Engineer: The target is a YokE-like PH domain-containing protein from Bacillaceae, and the site spans several strands and a loop. The binder is a nanobody, numbered sequentially along its chain.

Target: MNRKITLQQDENVLSSLTGLFESFDGMQNVYFGDLFLTNKRIFVVSNKLINVKVSLWFEGEKVGNVGHSKLIVGEHRITVRWTYKGNLHHFMKTFQQLNVNA

Starting binder: QWQLVESGGGLVQAGGSLRLSCTASGFTIRNLLMGWYRQTAGNEREWVALILSDGTTGYADSVKGRFTISRDNAKNTVYLQMNSLKPEDTAVYYCTALDINSDDYGRDYWGQGTPVTVSS

The two are predicted to dock like this:
């Protein structure tokens, strides 16, 4: 097993996108790669898929979205600027369904 | 010293055209994702366009069909052709580069910006 990208035991990937993403952690950061939605978090992986660039766990956080392209987890946000692969509508709808069921 | 330098901004009437250039020094753009952002006072930077090393392009909905991004790797330069300009396109335009092939976090570069004013 490659330990660099490891899901938790009860963690499943529900949706993913490849594209241009921005995150805010006090300054604007830009990523091109894969954005994954799991039942526990969202995270960005570089084109090599062996490094997690940002990981935002839902547990204990206020989770939501702004419009159809911004995801909020606690005090952090990820904005999907451009989708190269994947379905943004499906991704956001799945994310919203997790928020309702929490 | 690694730099991106934008040029070609200015004042133009609505419906007009401008071509922005961005030349890199201190590094080579050939294998980088290149892009353009724009910013108005008091707001976050707004993504405009990108071009991948393989020539694949993407555009914000607000500029699709009007703006074209291109690259000339031999001149170490990326361009933004802006047609059918609107007053809403008024902003400072920033060139950016992103190294997406590194093992770690990609390194990004930003220019100082070139102002564009579109009069009605």
């Amino acid at each position: 097993m490659n330990r660099k990208i490891t899901l938790q035991q009860d963690e499943n990937v529900l949706s993913s996108l490849t594209g241009l993403f921005e995150s805010f952690d006090g300054m604007q950061n830009v990523y091109f790669g894969d954005l994954f939605l799991t039942n526990k978090r969202i995270f960005v992986v570089s084109n090599k898929l062996i490094n997690v660039k940002v990981s935002l766990w839902f547990e204990g956080e206020k989770v939501g979205n702004v419009g159809h392209s911004k995801l909020i987890v606690g005090e952090h946000r990820i904005t999907v600027r451009w989708t190269y692969k994947g379905n943004l509508h499906h991704f956001m709808k799945t994310f919203q369904q997790l928020n309702v069921n929490a | 010293q690694w730099q991106l330098v934008e040029s070609g901004g200015g004042l133009v009437q609505a419906g007009g055209s401008l071509r922005l250039s961005c030349t890199a020094s201190g590094f080579t753009i050939r294998n980088l994702l290149m892009g353009w952002y724009r910013q108005t006072a008091g707001n976050e930077r707004e993504w405009v366009a990108l071009i991948l090393s393989d020539g694949t392009t993407g555009y914000a909905d607000s500029v699709k069909g009007r703006f074209t991004i291109s690259r000339d790797n031999a001149k170490n330069t990326v361009y933004l052709q802006m047609n059918s300009l609107k007053p809403e396109d008024t902003a400072v335009y920033y060139c950016t580069a992103l190294d997406i092939n590194s093992d770690d976090y990609g390194r990004d570069y930003w220019g100082q910006g070139t102002p564009v004013t579109v009069s009605s």

Analyst: These structures and outcomes are computed, not measured, so real binding may differ. Initially, binder Trp47, Leu50 and Thr56 surround target Trp82, while binder Leu33, Leu52 and Ile100 meet target Phe32.

Engineer: What do p.Tyr105Arg and p.Asp108Phe in CDR3 do to binding?

Analyst: Predicted binding strengthens, making this the current lead. Binder Asp108 had no stable partner; phenylalanine rests against target Leu20, Val30 and Tyr31, plausibly burying a hydrophobic patch. Binder Arg105 adds a backbone hydrogen bond to target Lys53 despite their like charges. Neither change is isolated here.

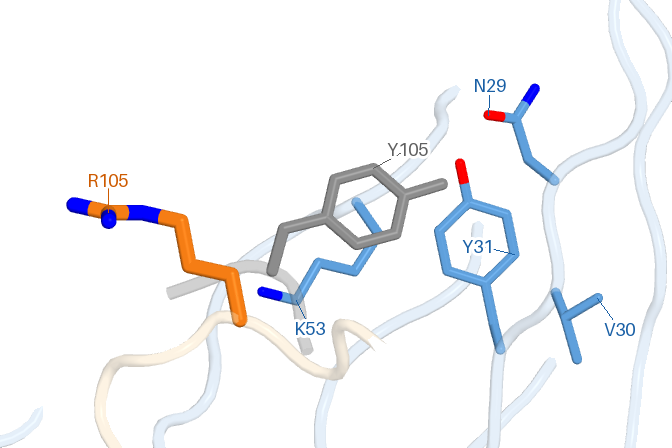
The p.Tyr105Arg change, old side chain gray and new orange, with target Tyr31 and Lys53 in blue. These views use one predicted model apiece and draw its polar contacts as dashes; the description keeps to bonds found in a majority of the models.

Engineer: How would you classify p.Leu50Ile in CDR2 with p.Ile100Glu in CDR3?

Analyst: Neutral for predicted affinity, so neither is kept. Binder Ile50 preserves the contacts with target Leu20 and Trp82. Binder position 100 trades target Phe32 for a salt bridge with target Lys48, perhaps an even exchange.

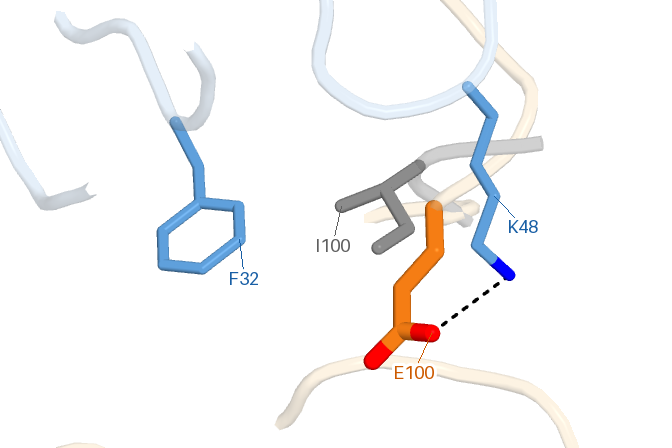
The p.Ile100Glu change with target Phe32 and Lys48.

Engineer: How would the binder fare with p.Leu50Pro, p.Gly58Lys and p.Ser102Asn?

Analyst: Far worse, as modelled, with no reliable placement of the binder. Binder Leu50 lay against target Leu20 and Trp82, and proline may distort its strand. Lysine could also crowd that tryptophan.

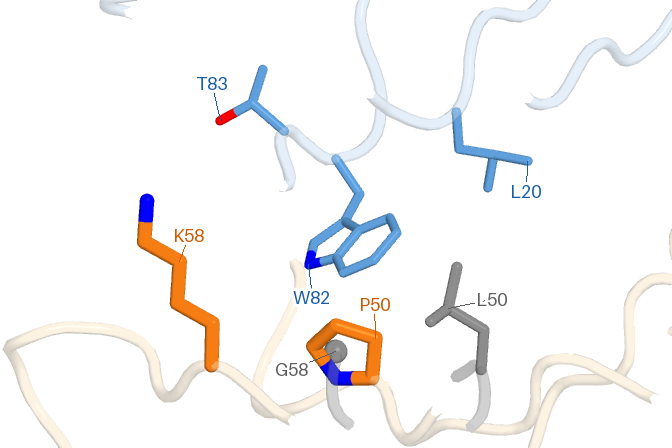
Changes p.Leu50Pro and p.Gly58Lys with target Leu20 and Trp82.

Engineer: Does p.Thr56Val in CDR2 damage the interface?

Analyst: No, binding is expected to hold, and the current lead stays. Similarly sized valine still touches target Trp82 and Tyr84, suggesting threonine's hydroxyl is dispensable.

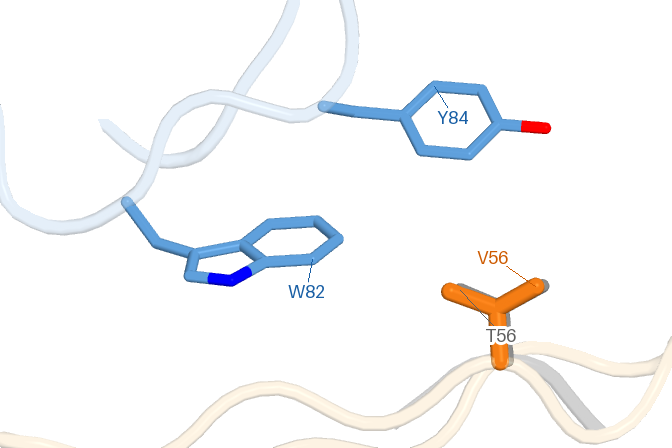
The p.Thr56Val change with target Trp82 and Tyr84.

Engineer: What follows from p.Leu52Phe, p.Ser102Trp and p.Phe108Val?

Analyst: Much weaker predicted binding, without a dependable pose. Phenylalanine may overfill binder Leu52's place beside target Phe32 and Tyr84, while valine may cover less of the patch around target Val30. Tryptophan adds bulk where serine grazed target Leu49.

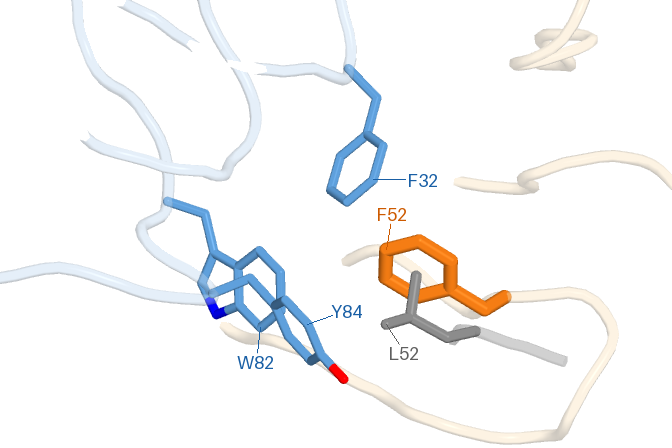
The p.Leu52Phe change with target Phe32, Trp82 and Tyr84.

Engineer: Classify the variant with p.Leu33Ile, p.Leu52Ile and p.Gly58Phe.

Analyst: Strongly affinity-reducing in the prediction, with the docking uncertain. Both binder leucines contacted target Phe32, and branching nearer the backbone may spoil that fit. Alternatively, the new ring may lack room beside target Trp82.

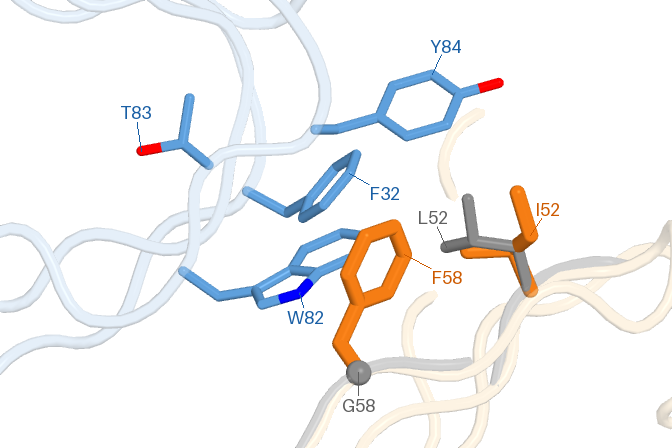
Changes p.Leu52Ile and p.Gly58Phe, overlaid on the earlier pose, with target Phe32 and Trp82.

Engineer: Would p.Phe108Tyr alone leave the binder better off or worse?

Analyst: Worse, by prediction. Tyrosine keeps target Val30 but loses target Leu20 and Tyr31, and binder Leu98 leaves target Phe32. The added hydroxyl probably suits this hydrophobic patch poorly.

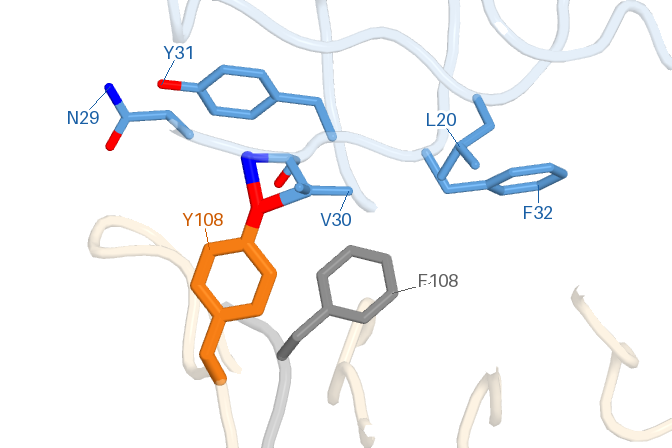
The p.Phe108Tyr change with target Leu20, Val30 and Tyr31.

Engineer: Does p.Phe108Leu harm the interface?

Analyst: Yes, predicted binding suffers. Leucine also retains only target Val30. Hydrophobicity alone seems insufficient; the patch appears to favor phenylalanine's reach and flat face.

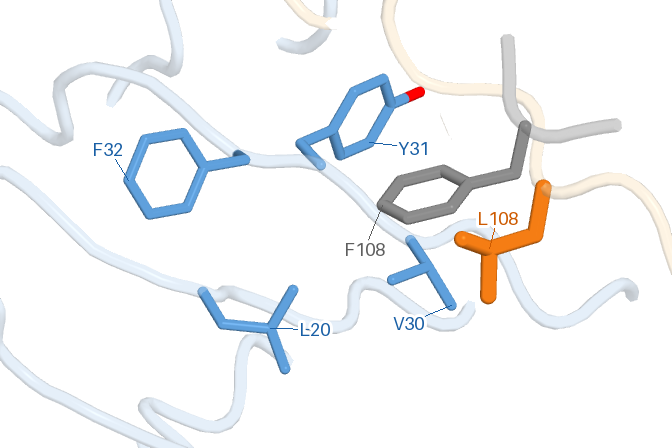
The p.Phe108Leu change with target Leu20, Val30 and Tyr31.

Engineer: How do p.Leu98Ala, p.Arg105Tyr and p.Phe108Ala affect binding?

Analyst: It is predicted to weaken greatly. The alanines, presumably too short, give up target Phe32 and the patch around target Val30. Binder Tyr105 merely brushes target Lys53, without arginine's backbone hydrogen bond.

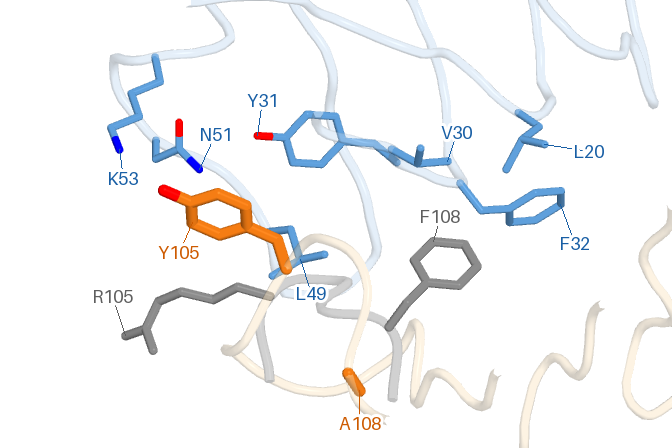
Changes p.Arg105Tyr and p.Phe108Ala with target Val30, Tyr31 and Lys53.

Engineer: Where do you class p.Asn101Phe with p.Asp103Trp in CDR3?

Analyst: Affinity-reducing, as computed. Binder Asn101 and Asp103 leaned on target Lys48 and Leu49, respectively. The aromatics only skim the surface around target Asn47, suggesting this loop offers them no pocket.

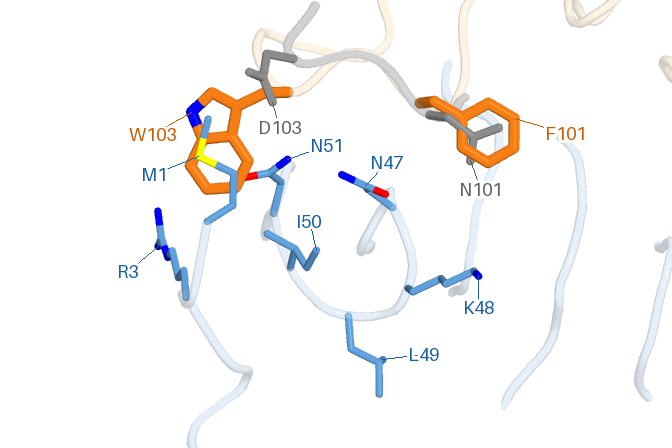
Changes p.Asn101Phe and p.Asp103Trp with target Asn47, Lys48 and Leu49.

Engineer: Would p.Leu33Ile with p.Gly58Val improve or worsen binding?

Analyst: Predicted binding is far worse, and no trustworthy pose emerges. Isoleucine may disturb CDR1's fit against target Phe32, or valine may crowd target Trp82, which glycine scarcely reached. The two effects cannot be separated.

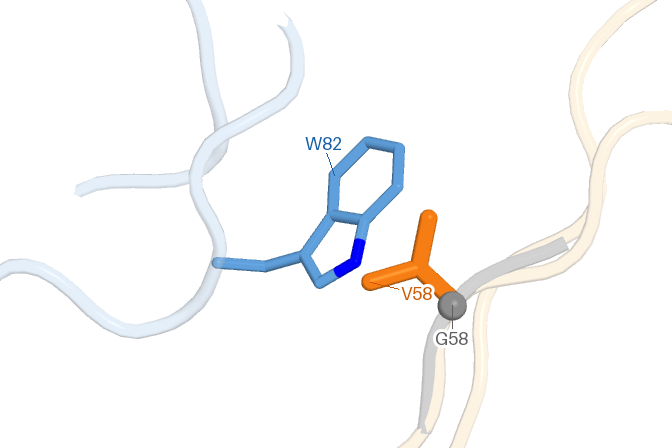
The p.Gly58Val change, overlaid on the earlier pose, with target Trp82.

Engineer: Is p.Leu32Glu in CDR1 damaging?

Analyst: No, predicted binding benefits, and this becomes the current lead. Neither side chain holds a target contact, so no direct interaction explains it. Elsewhere, binder Asp54 gains a hydrogen bond to target Tyr84 and binder Leu52 reaches target Trp82, while binder Ile100 leaves target Phe32.

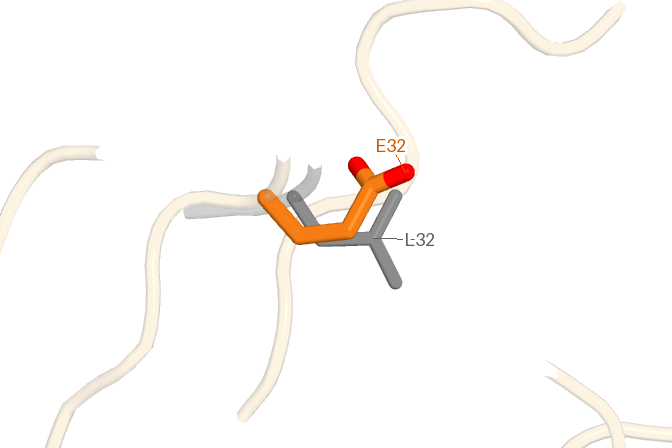
The p.Leu32Glu change, with no target residue near enough to draw.

Engineer: What is the consequence of p.Ile29Ser, p.Gly58Ala and p.Asp99Gly?

Analyst: Modelled binding strengthens, and all three join the current lead. Binder Ala58 settles against target Trp82, its methyl perhaps filling a small gap, and binder Glu32 now meets target Phe32. Binder positions 29 and 99 still lack stable contacts but could contribute through loop shape.

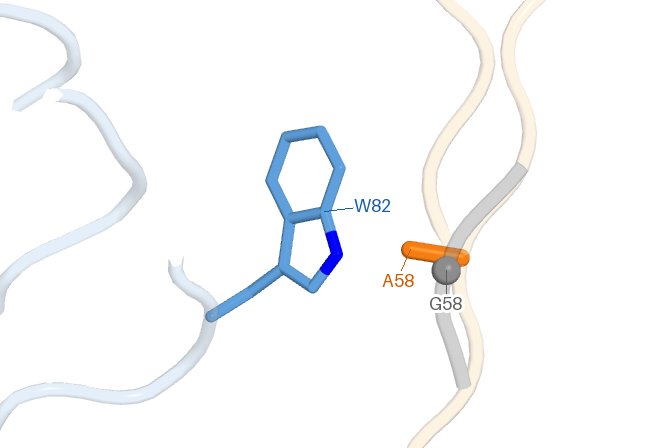
The p.Gly58Ala change with target Trp82.

Engineer: Classify p.Thr56Met, p.Ala58Ile and p.Leu98Trp together.

Analyst: Sharply affinity-reducing, by prediction. Binder Met56 loses target Tyr84, binder Ile58 keeps target Trp82, and binder Trp98 adds target Ser46. Binder Trp47 also leaves target Arg81. Extra bulk may disturb a close fit even while creating contacts.

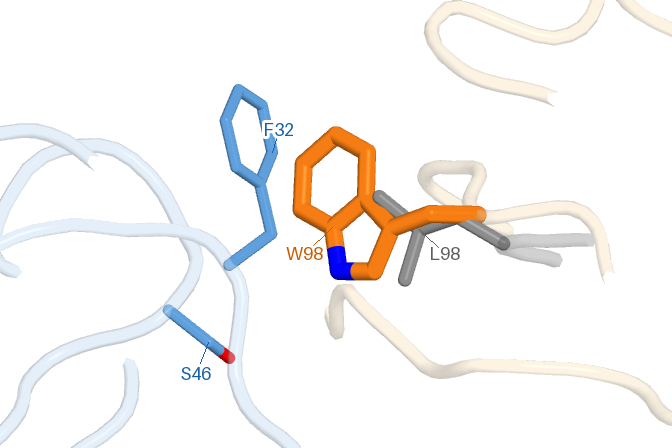
The p.Leu98Trp change with target Phe32 and Ser46.

Engineer: How would a variant with p.Glu32Tyr, p.Leu33Ser and p.Leu52Asp compare with the current lead?

Analyst: Far worse in the prediction, which cannot place the binder with confidence. Both leucines covered target Phe32, and binder Leu52 also met target Trp82 and Tyr84. Small polar or charged replacements probably cover these rings poorly.

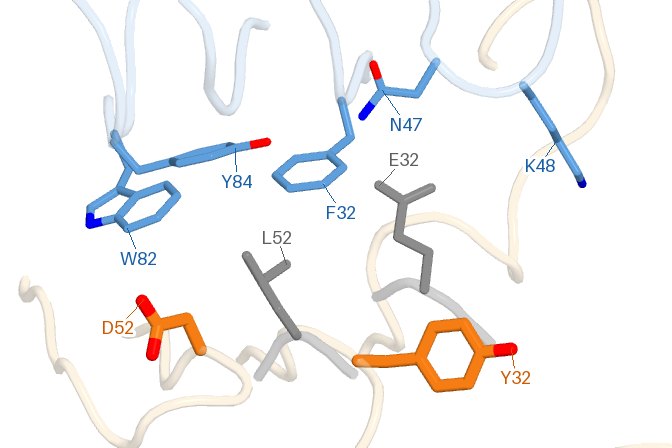
Changes p.Leu52Asp and p.Glu32Tyr with target Phe32, Trp82 and Tyr84.

Engineer: Do p.Glu32Tyr, p.Asn101Asp and p.Arg105Tyr hurt the interface?

Analyst: No, modelled binding holds, and the current lead stays. Binder Tyr32 loses target Phe32, and binder Asp101 only grazes target Asn47 and Lys48. Binder position 105 swaps target Leu49 for backbone hydrogen bonds to target Ser46 and Lys53. Gains and losses may cancel.

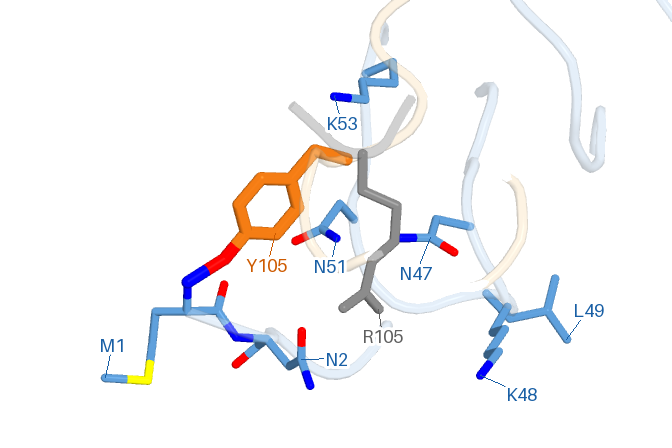
The p.Arg105Tyr change with target Leu49, Asn51 and Lys53.

Engineer: What happens with p.Glu32Leu and p.Phe108Asp?

Analyst: Predicted binding becomes much weaker, and the binder shifts position. Binder Leu32 loses target Phe32. Binder Asp108 keeps target Val30 but loses target Tyr31 and Phe32, consistent with a short, charged side chain suiting this patch poorly.

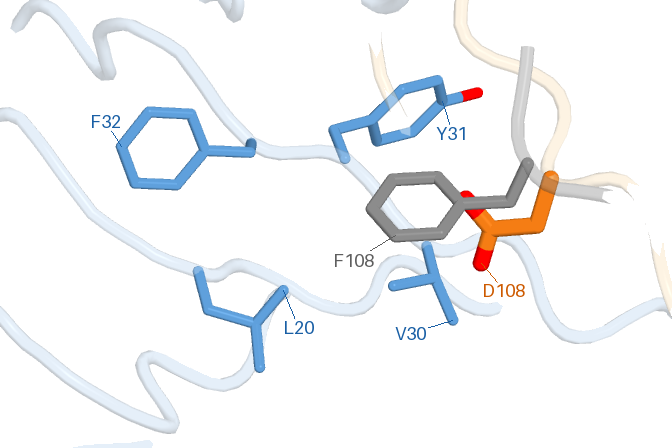
The p.Phe108Asp change with target Val30, Tyr31 and Phe32.

Engineer: Which design is best overall?

Analyst: The one carrying p.Ile29Ser, p.Leu32Glu, p.Gly58Ala, p.Asp99Gly, p.Tyr105Arg and p.Asp108Phe. It is predicted to bind far better than the start, with a confidently modelled interface.

Final binder: QWQLVESGGGLVQAGGSLRLSCTASGFTSRNELMGWYRQTAGNEREWVALILSDGTTAYADSVKGRFTISRDNAKNTVYLQMNSLKPEDTAVYYCTALGINSDDRGRFYWGQGTPVTVSS

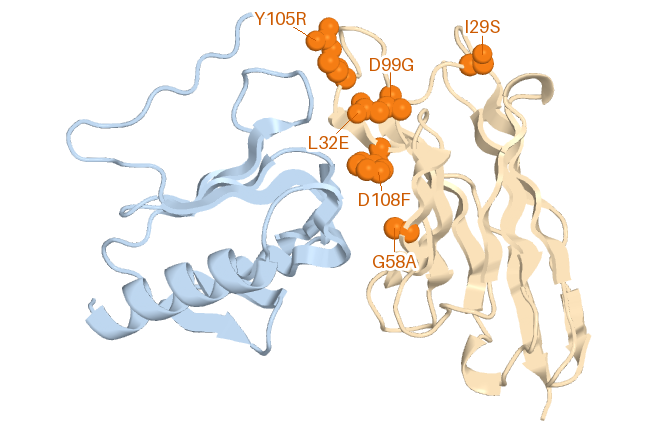
The final complex, target pale blue and binder pale orange, with side chains that differ from the start as orange spheres.

Engineer: What does this target want from a binder?

Analyst: The predictions favor closely fitted hydrophobic cover over its strands. The clearest preference is phenylalanine at binder position 108, against target Val30, Tyr31 and Phe32; even tyrosine and leucine fall short.

They also favor keeping binder Leu33, Leu52 and Leu98 around target Phe32, and binder Trp47, Leu50 and a small residue such as Ala58 against target Trp82, though that evidence comes from contacts and combined changes. Binder position 56 accepts threonine or valine, and glutamate is preferred over leucine at binder position 32. Hydrogen bonds from binder Tyr37 to target Glu22 and binder Asp54 to target Tyr84 supplement the packing.

The predictions argue against variants that put anything larger than alanine at binder position 58, shrink or enlarge those leucines or make them polar, or place large aromatics at binder positions 101 to 103.